A binder for this site on a DUF4164 family protein from Pseudomonadota faces a largely helical surface where nonpolar side chains lie among many charged ones, most of them acidic. Covering the former risks stripping water from the latter. Every structure and outcome here is a computational prediction, and none comes from an experiment.

Target sequence: MADGNDAQRELNEITGALDVLFTLRVEFATWLEEAQSEERKEELDNVFRHVAAMEEEFQRRREAIAKQLAGG

Starting nanobody (VHH) sequence: DVQLVESGGGVVQPGGSLRLSCVASGYSISRAVMGWYRQAPGKEREKVAHIYTDGSTNYADSAKGRFTISRDESKNTVYLQMNSLRPEDTAAYYCRAYLLDSTDDYWGQGTLVTVSS

Predicted complex (target, then binder):
Amino acid sequence: MADGNDAQRELNEITGALDVLFTLRVEFATWLEEAQSEERKEELDNVFRHVAAMEEEFQRRREAIAKQLAGG
Amino acid sequence: DVQLVESGGGVVQPGGSLRLSCVASGYSISRAVMGWYRQAPGKEREKVAHIYTDGSTNYADSAKGRFTISRDESKNTVYLQMNSLRPEDTAAYYCRAYLLDSTDDYWGQGTLVTVSS
């Protein structure tokens, strides 16, 4: 049940999660740039892609909540 | 458009200090991870320091204890205070921005630091 208070709380939580995911994206991008071998580059790129996908999912959830709040 | 403009580079003797500045426009640095990178002649560009949106920092081993990254959100500016400079710190120094809502690369034009006796 998401009334105005619950929707705002969820929005705050998702925003915090996006900050964490953004930090991870930056860290993995940096490690990818520093990698010395193709094997390490592939491993880091795989993790980087998963972090980016989670970031996109959380962005979509944030947009949905924002529309819900604006519709109210 | 996002633009980054570095300044503060110059020639300094070993043991000296310099403070680099990077003025950002087109995006709030409060929503970015800002960084300083450097490239010495004949070498690949390397991370010097990052400052994250929450103010936490991360330094390359070569910078720890000597360099300090900081920011002033009211001026949309990021700084690199460089102390105890050594000849191996000679490089072009670049400001970089990672944006919360874009994966595009954003770099400044660079500012040259030369440490020589």
């Amino acid at each position: 049940m998401a009334d105005g208070n619950d929707a705002q709380r969820e929005l705050n939580e998702i925003t915090g999660a996006l900050d964490v995911l953004f930090t991870l994206r930056v860290e993995f991008a940096t490690w990818l740039e520093e990698a010395q071998s193709e094997e390490r580059k592939e491993e880091l790129d795989n993790v980087f892609r998963h972090v980016a996908a989670m970031e996109e999912e959380f962005q979509r959830r944030r947009e949905a909540i924002a529309k819900q709040l604006a519709g109210g | 458009d996002v633009q980054l403009v570095e300044s503060g580079g110059g020639v300094v003797q070993p043991g000296g200090s310099l403070r680099l500045s990077c003025v950002a426009s087109g995006y709030s640095i409060s929503r970015a991870v800002m960084g300083w990178y450097r490239q010495a002649p004949g070498k690949e560009r390397e991370k010097v320091a990052h400052i994250y949106t929450d103010g936490s920092t991360n330094y390359a081993d070569s910078a720890k204890g000597r360099f300090t990254i900081s920011r002033d959100e009211s001026k949309n500016t990021v700084y690199l205070q460089m102390n105890s400079l050594r000849p191996e710190d000679t490089a072009a120094y670049y400001c970089r921005a990672y944006l919360l809502d874009s994966t595009d690369d954003y770099w400044g034009q660079g500012t040259l630091v030369t440490v020589s006796s």

Numbering is sequential along each chain and follows no antibody scheme. All replacements are in the binder, and each variant is compared with the running best, initially the starting design.

S102F replaces a CDR3 serine that only grazes target R25. The variant ranks far lower. No reliable binding pose emerges, possibly because the loop cannot accommodate a bulky ring here.

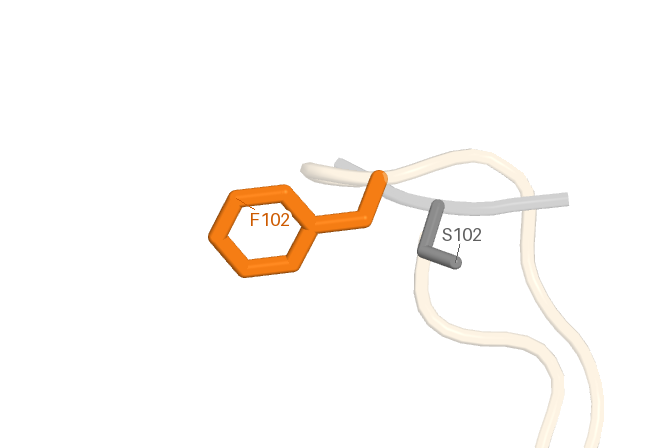
S102F is overlaid on the earlier pose, with the old side chain gray and the new orange; target residues, blue in close-ups, are too distant to appear. Each close-up shows one of several predicted models, with close polar atoms joined by dashes; the text follows the consensus of the predictions, so the two can differ.

In CDR2, Y52K replaces a tyrosine lying against target T23, V26 and E27. This is expected to reduce affinity greatly. The complex becomes uncertain, suggesting that the starting arrangement depends on the ring's packing.

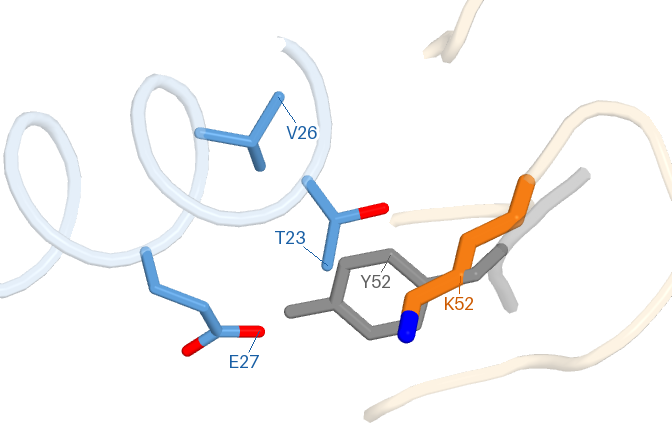
Y52K is shown with target T23, V26 and E27.

R31I/A32D/H50S alters two CDR1 residues that skim target F22 and a CDR2 histidine resting on target T30. It ranks far lower. With no dependable pose, the loss cannot be traced to any one replacement.

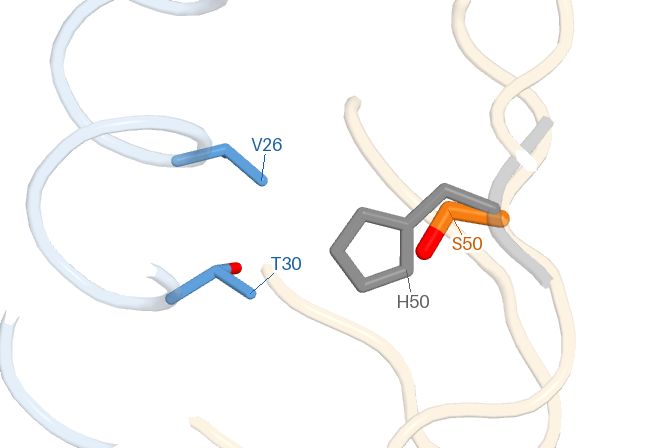
H50S is overlaid on the earlier pose beside target V26 and T30.

L99F enlarges a CDR3 residue that makes a backbone hydrogen bond with target R25. Predicted affinity falls sharply, and the binder cannot be placed reliably. Phenylalanine has the same backbone, so its ring may instead disturb the loop's shape.

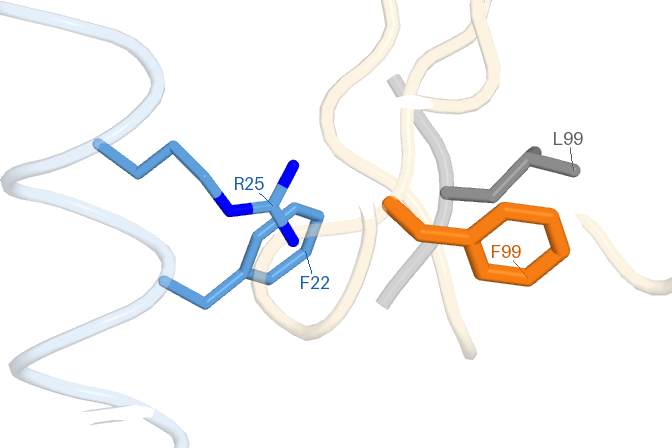
L99F is overlaid on the earlier pose near target F22 and R25.

L100K puts lysine in place of a CDR3 leucine that contacts target F22. It is expected to enhance affinity and becomes the running best. K100 still touches target F22, while adding a salt bridge to target D19 and a backbone hydrogen bond with target Q59. Lysine probably suits this boundary because its hydrocarbon stem covers the ring while its charged tip reaches the acid. Elsewhere, binder Y52 loses its packing, and framework Y37 and R45 engage target E33, with Y37 also hydrogen bonding to target T30.

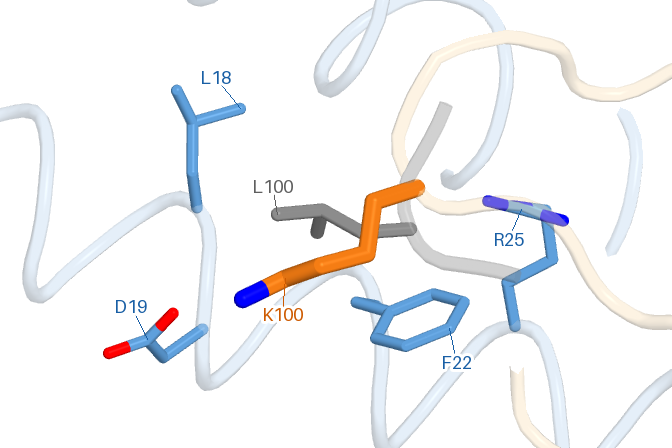
L100K appears with target L18, D19, F22 and R25.

V33W/Y98F/L99Y changes CDR1 V33, which covers target F22 and V26, and CDR3 Y98, which touches both plus target A29 and hydrogen bonds to target T30. It also replaces L99, the backbone partner of target R25. The variant ranks lower. W33 reaches target T30 and Y99 keeps the backbone bond, but F98 lacks the hydroxyl bond, and binder Y37, R45 and K47 lose contacts. The added bulk may displace the framework.

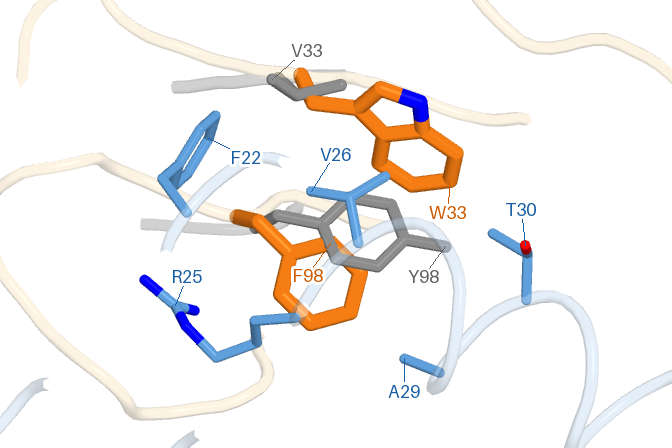
V33W and Y98F are shown with target F22, R25, V26, A29 and T30.

V33Y/S102E/T103W replaces the same valine and two CDR3 residues: S102, now making a backbone hydrogen bond with target R25, and T103, which touches target R25 and A52 and hydrogen bonds to target E56. It is expected to reduce affinity greatly, and yields no credible pose. Crowding and added negative charge near an acidic surface are both plausible causes.

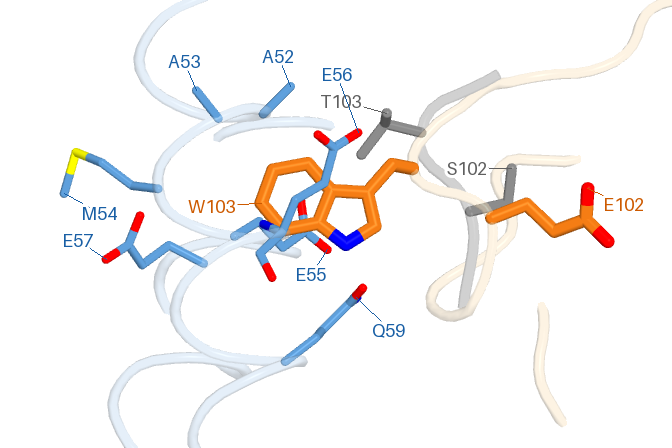
S102E and T103W are overlaid on the earlier pose near target A52, E55, E56 and Q59.

T103H alone exchanges that threonine, the partner of target E56, for histidine. The ranking is essentially unchanged, and T103 stays. H103 preserves the packing and hydrogen bonds to target E55, so one polar contact may substitute for another. Binder Y52 and R96 regain contacts as Y37 and R45 lose theirs.

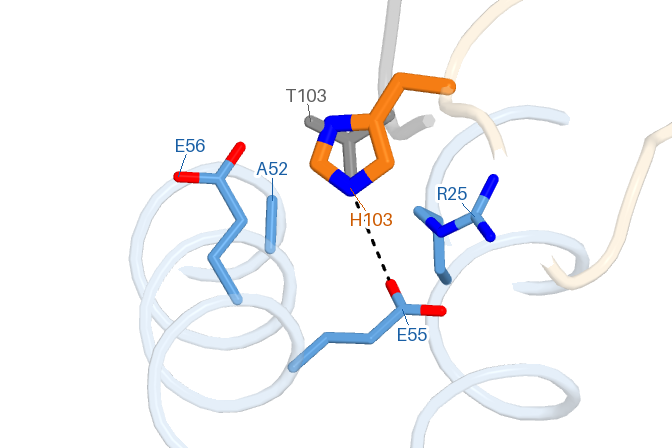
T103H appears with target R25, A52, E55 and E56.

Y98N removes the CDR3 ring that spans target F22, V26 and A29 and bonds to target T30. The variant ranks higher and is carried forward. N98 touches only target V26, so the contacts do not explain the gain.

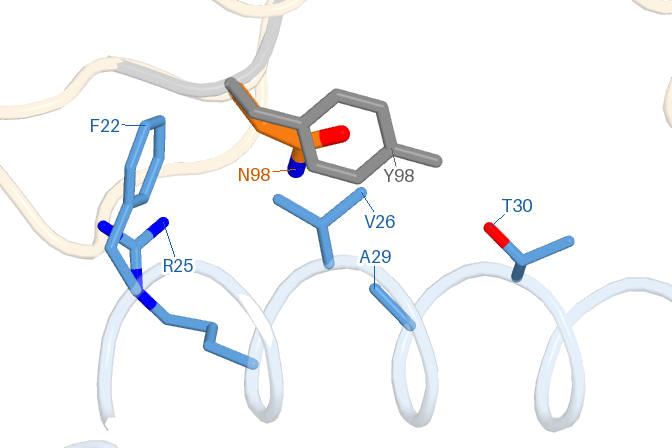
Y98N is shown beside target F22, R25, V26, A29 and T30.

Y52K/N58D/N98F replaces that asparagine, resting on target V26, along with two CDR2 residues: Y52, now only brushing target E27, and N58, which has no stable contact. The combination is expected to enhance affinity and becomes the running best. F98 covers target F22, V26 and A29, whereas K52 and D58 make no lasting contact. Nonpolar burial may help, although no replacement is isolated. Y52K is probably tolerated now because the interface no longer relies on that tyrosine.

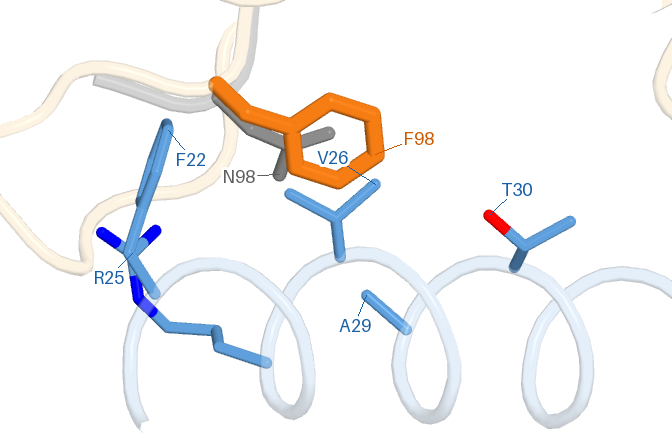
N98F is shown with target F22, R25, V26, A29 and T30.

V33S puts a small polar residue where CDR1 valine meets target F22 and V26. It ranks lower. S33 retains only target F22, suggesting that valine's nonpolar bulk matters. Framework contacts with target E34 also disappear, while target R62 gains a salt bridge with binder D101 but lies near the like-charged binder R31.

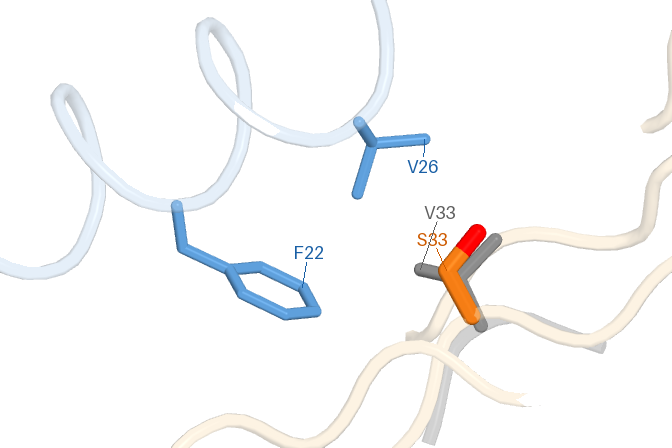
V33S appears beside target F22 and V26.

At the base of CDR3, R96W replaces an arginine lying against target A29. A large reduction in affinity is expected. No trustworthy pose is found, perhaps because a rigid indole cannot fit where the flexible arginine does.

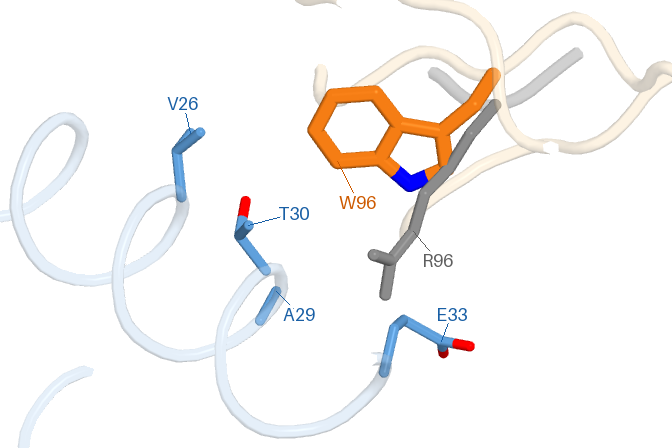
R96W is shown with target V26, A29, T30 and E33.

F98L trades the ring over target F22, V26 and A29 for an aliphatic side chain. It ranks about level with the running best, which keeps F98. L98 contacts only target V26, while binder R96 gains a hydrogen bond to the backbone of target A29. An aromatic ring thus appears dispensable here.

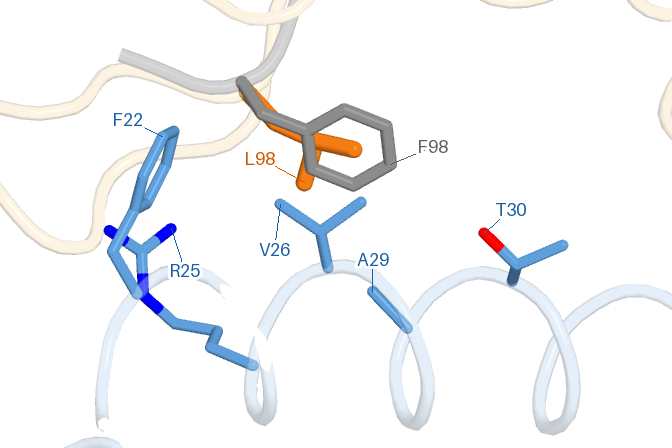
F98L appears with target F22, R25, V26, A29 and T30.

T103Y introduces a large ring where threonine meets target R25, A52 and E56. This is expected to reduce affinity. Y103 lies against target R25 and E56 but loses target A52 and the hydrogen bond. Unlike histidine, it forms no substitute bond, which may explain the difference.

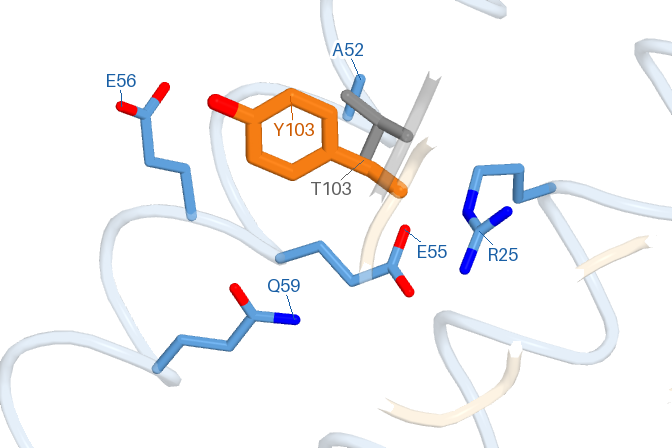
T103Y is shown with target R25, A52, E55, E56 and Q59.

Within CDR3, F98V/L99I/D101S alters the ring over target F22, V26 and A29, the leucine bonded to target R25, and an aspartate that grazes target Q59. It ranks far lower. V98 loses target A29, I99 keeps the backbone bond, and S101 has no stable partner. These modest changes hardly explain the drop, though adjacent β-branched residues might strain the loop.

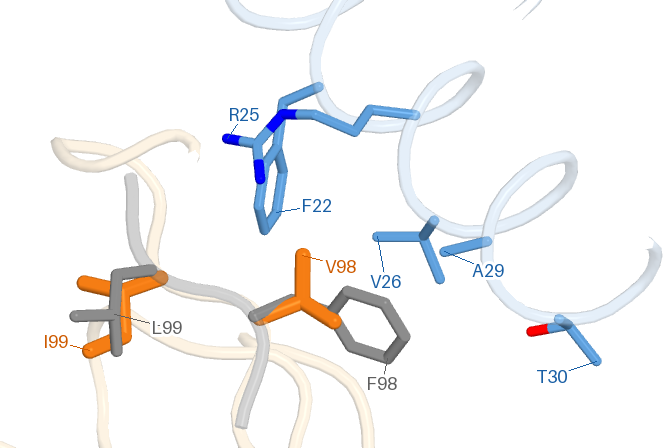
F98V and L99I appear with target F22, R25, V26, A29 and T30.

R96K/S102Q/T103L changes the CDR3 residues that respectively touch target A29, bond to target R25 and bond to target E56. The variant ranks lower. K96 scarcely reaches the target, Q102 retains the backbone bond, and L103 packs more broadly but has no side-chain hydrogen bond. Binder R45 also loses its salt bridge to target E33. Covering acids with leucine may be costly, but its effect is not isolated.

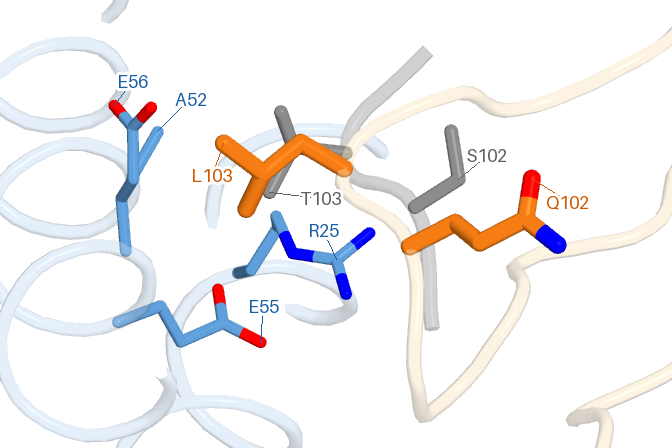
S102Q and T103L are shown with target R25, A52, E55 and E56.

The best design overall carries Y52K/N58D/Y98F/L100K. It ranks far higher than the start, and its interface is predicted with moderate confidence.

Final sequence: DVQLVESGGGVVQPGGSLRLSCVASGYSISRAVMGWYRQAPGKEREKVAHIKTDGSTDYADSAKGRFTISRDESKNTVYLQMNSLRPEDTAAYYCRAFLKDSTDDYWGQGTLVTVSS

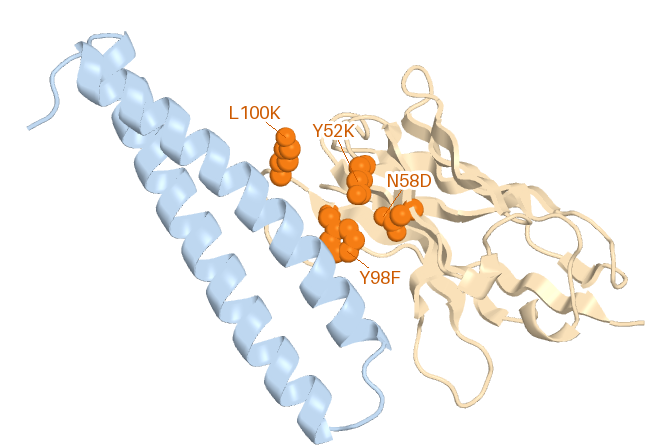
The final complex has the target in pale blue and the binder in pale orange, with side chains that differ from the start as orange spheres.

The predictions favor a binder that covers target F22 and V26 and offers polar partners to the surrounding acids. Valine suits binder position 33, and lysine at 100 links target F22 to target D19. Position 98 is more permissive: phenylalanine and leucine rank alike, and asparagine outranks tyrosine. Position 103 favors threonine or histidine, which hydrogen bond to target E56 or E55. Binder L99 and S102 hold target R25 through backbone bonds, and R96 rests on target A29. Framework Y37, E44 to K47 and W107 extend the interface across target T30, E33, E34 and K41.

The predictions disfavor serine at binder position 33, tryptophan at 96, phenylalanine at 99 or 102, and tyrosine at 103. They also caution against replacing binder Y52 while it still lies against the target, since a replacement's value can change as the interface shifts.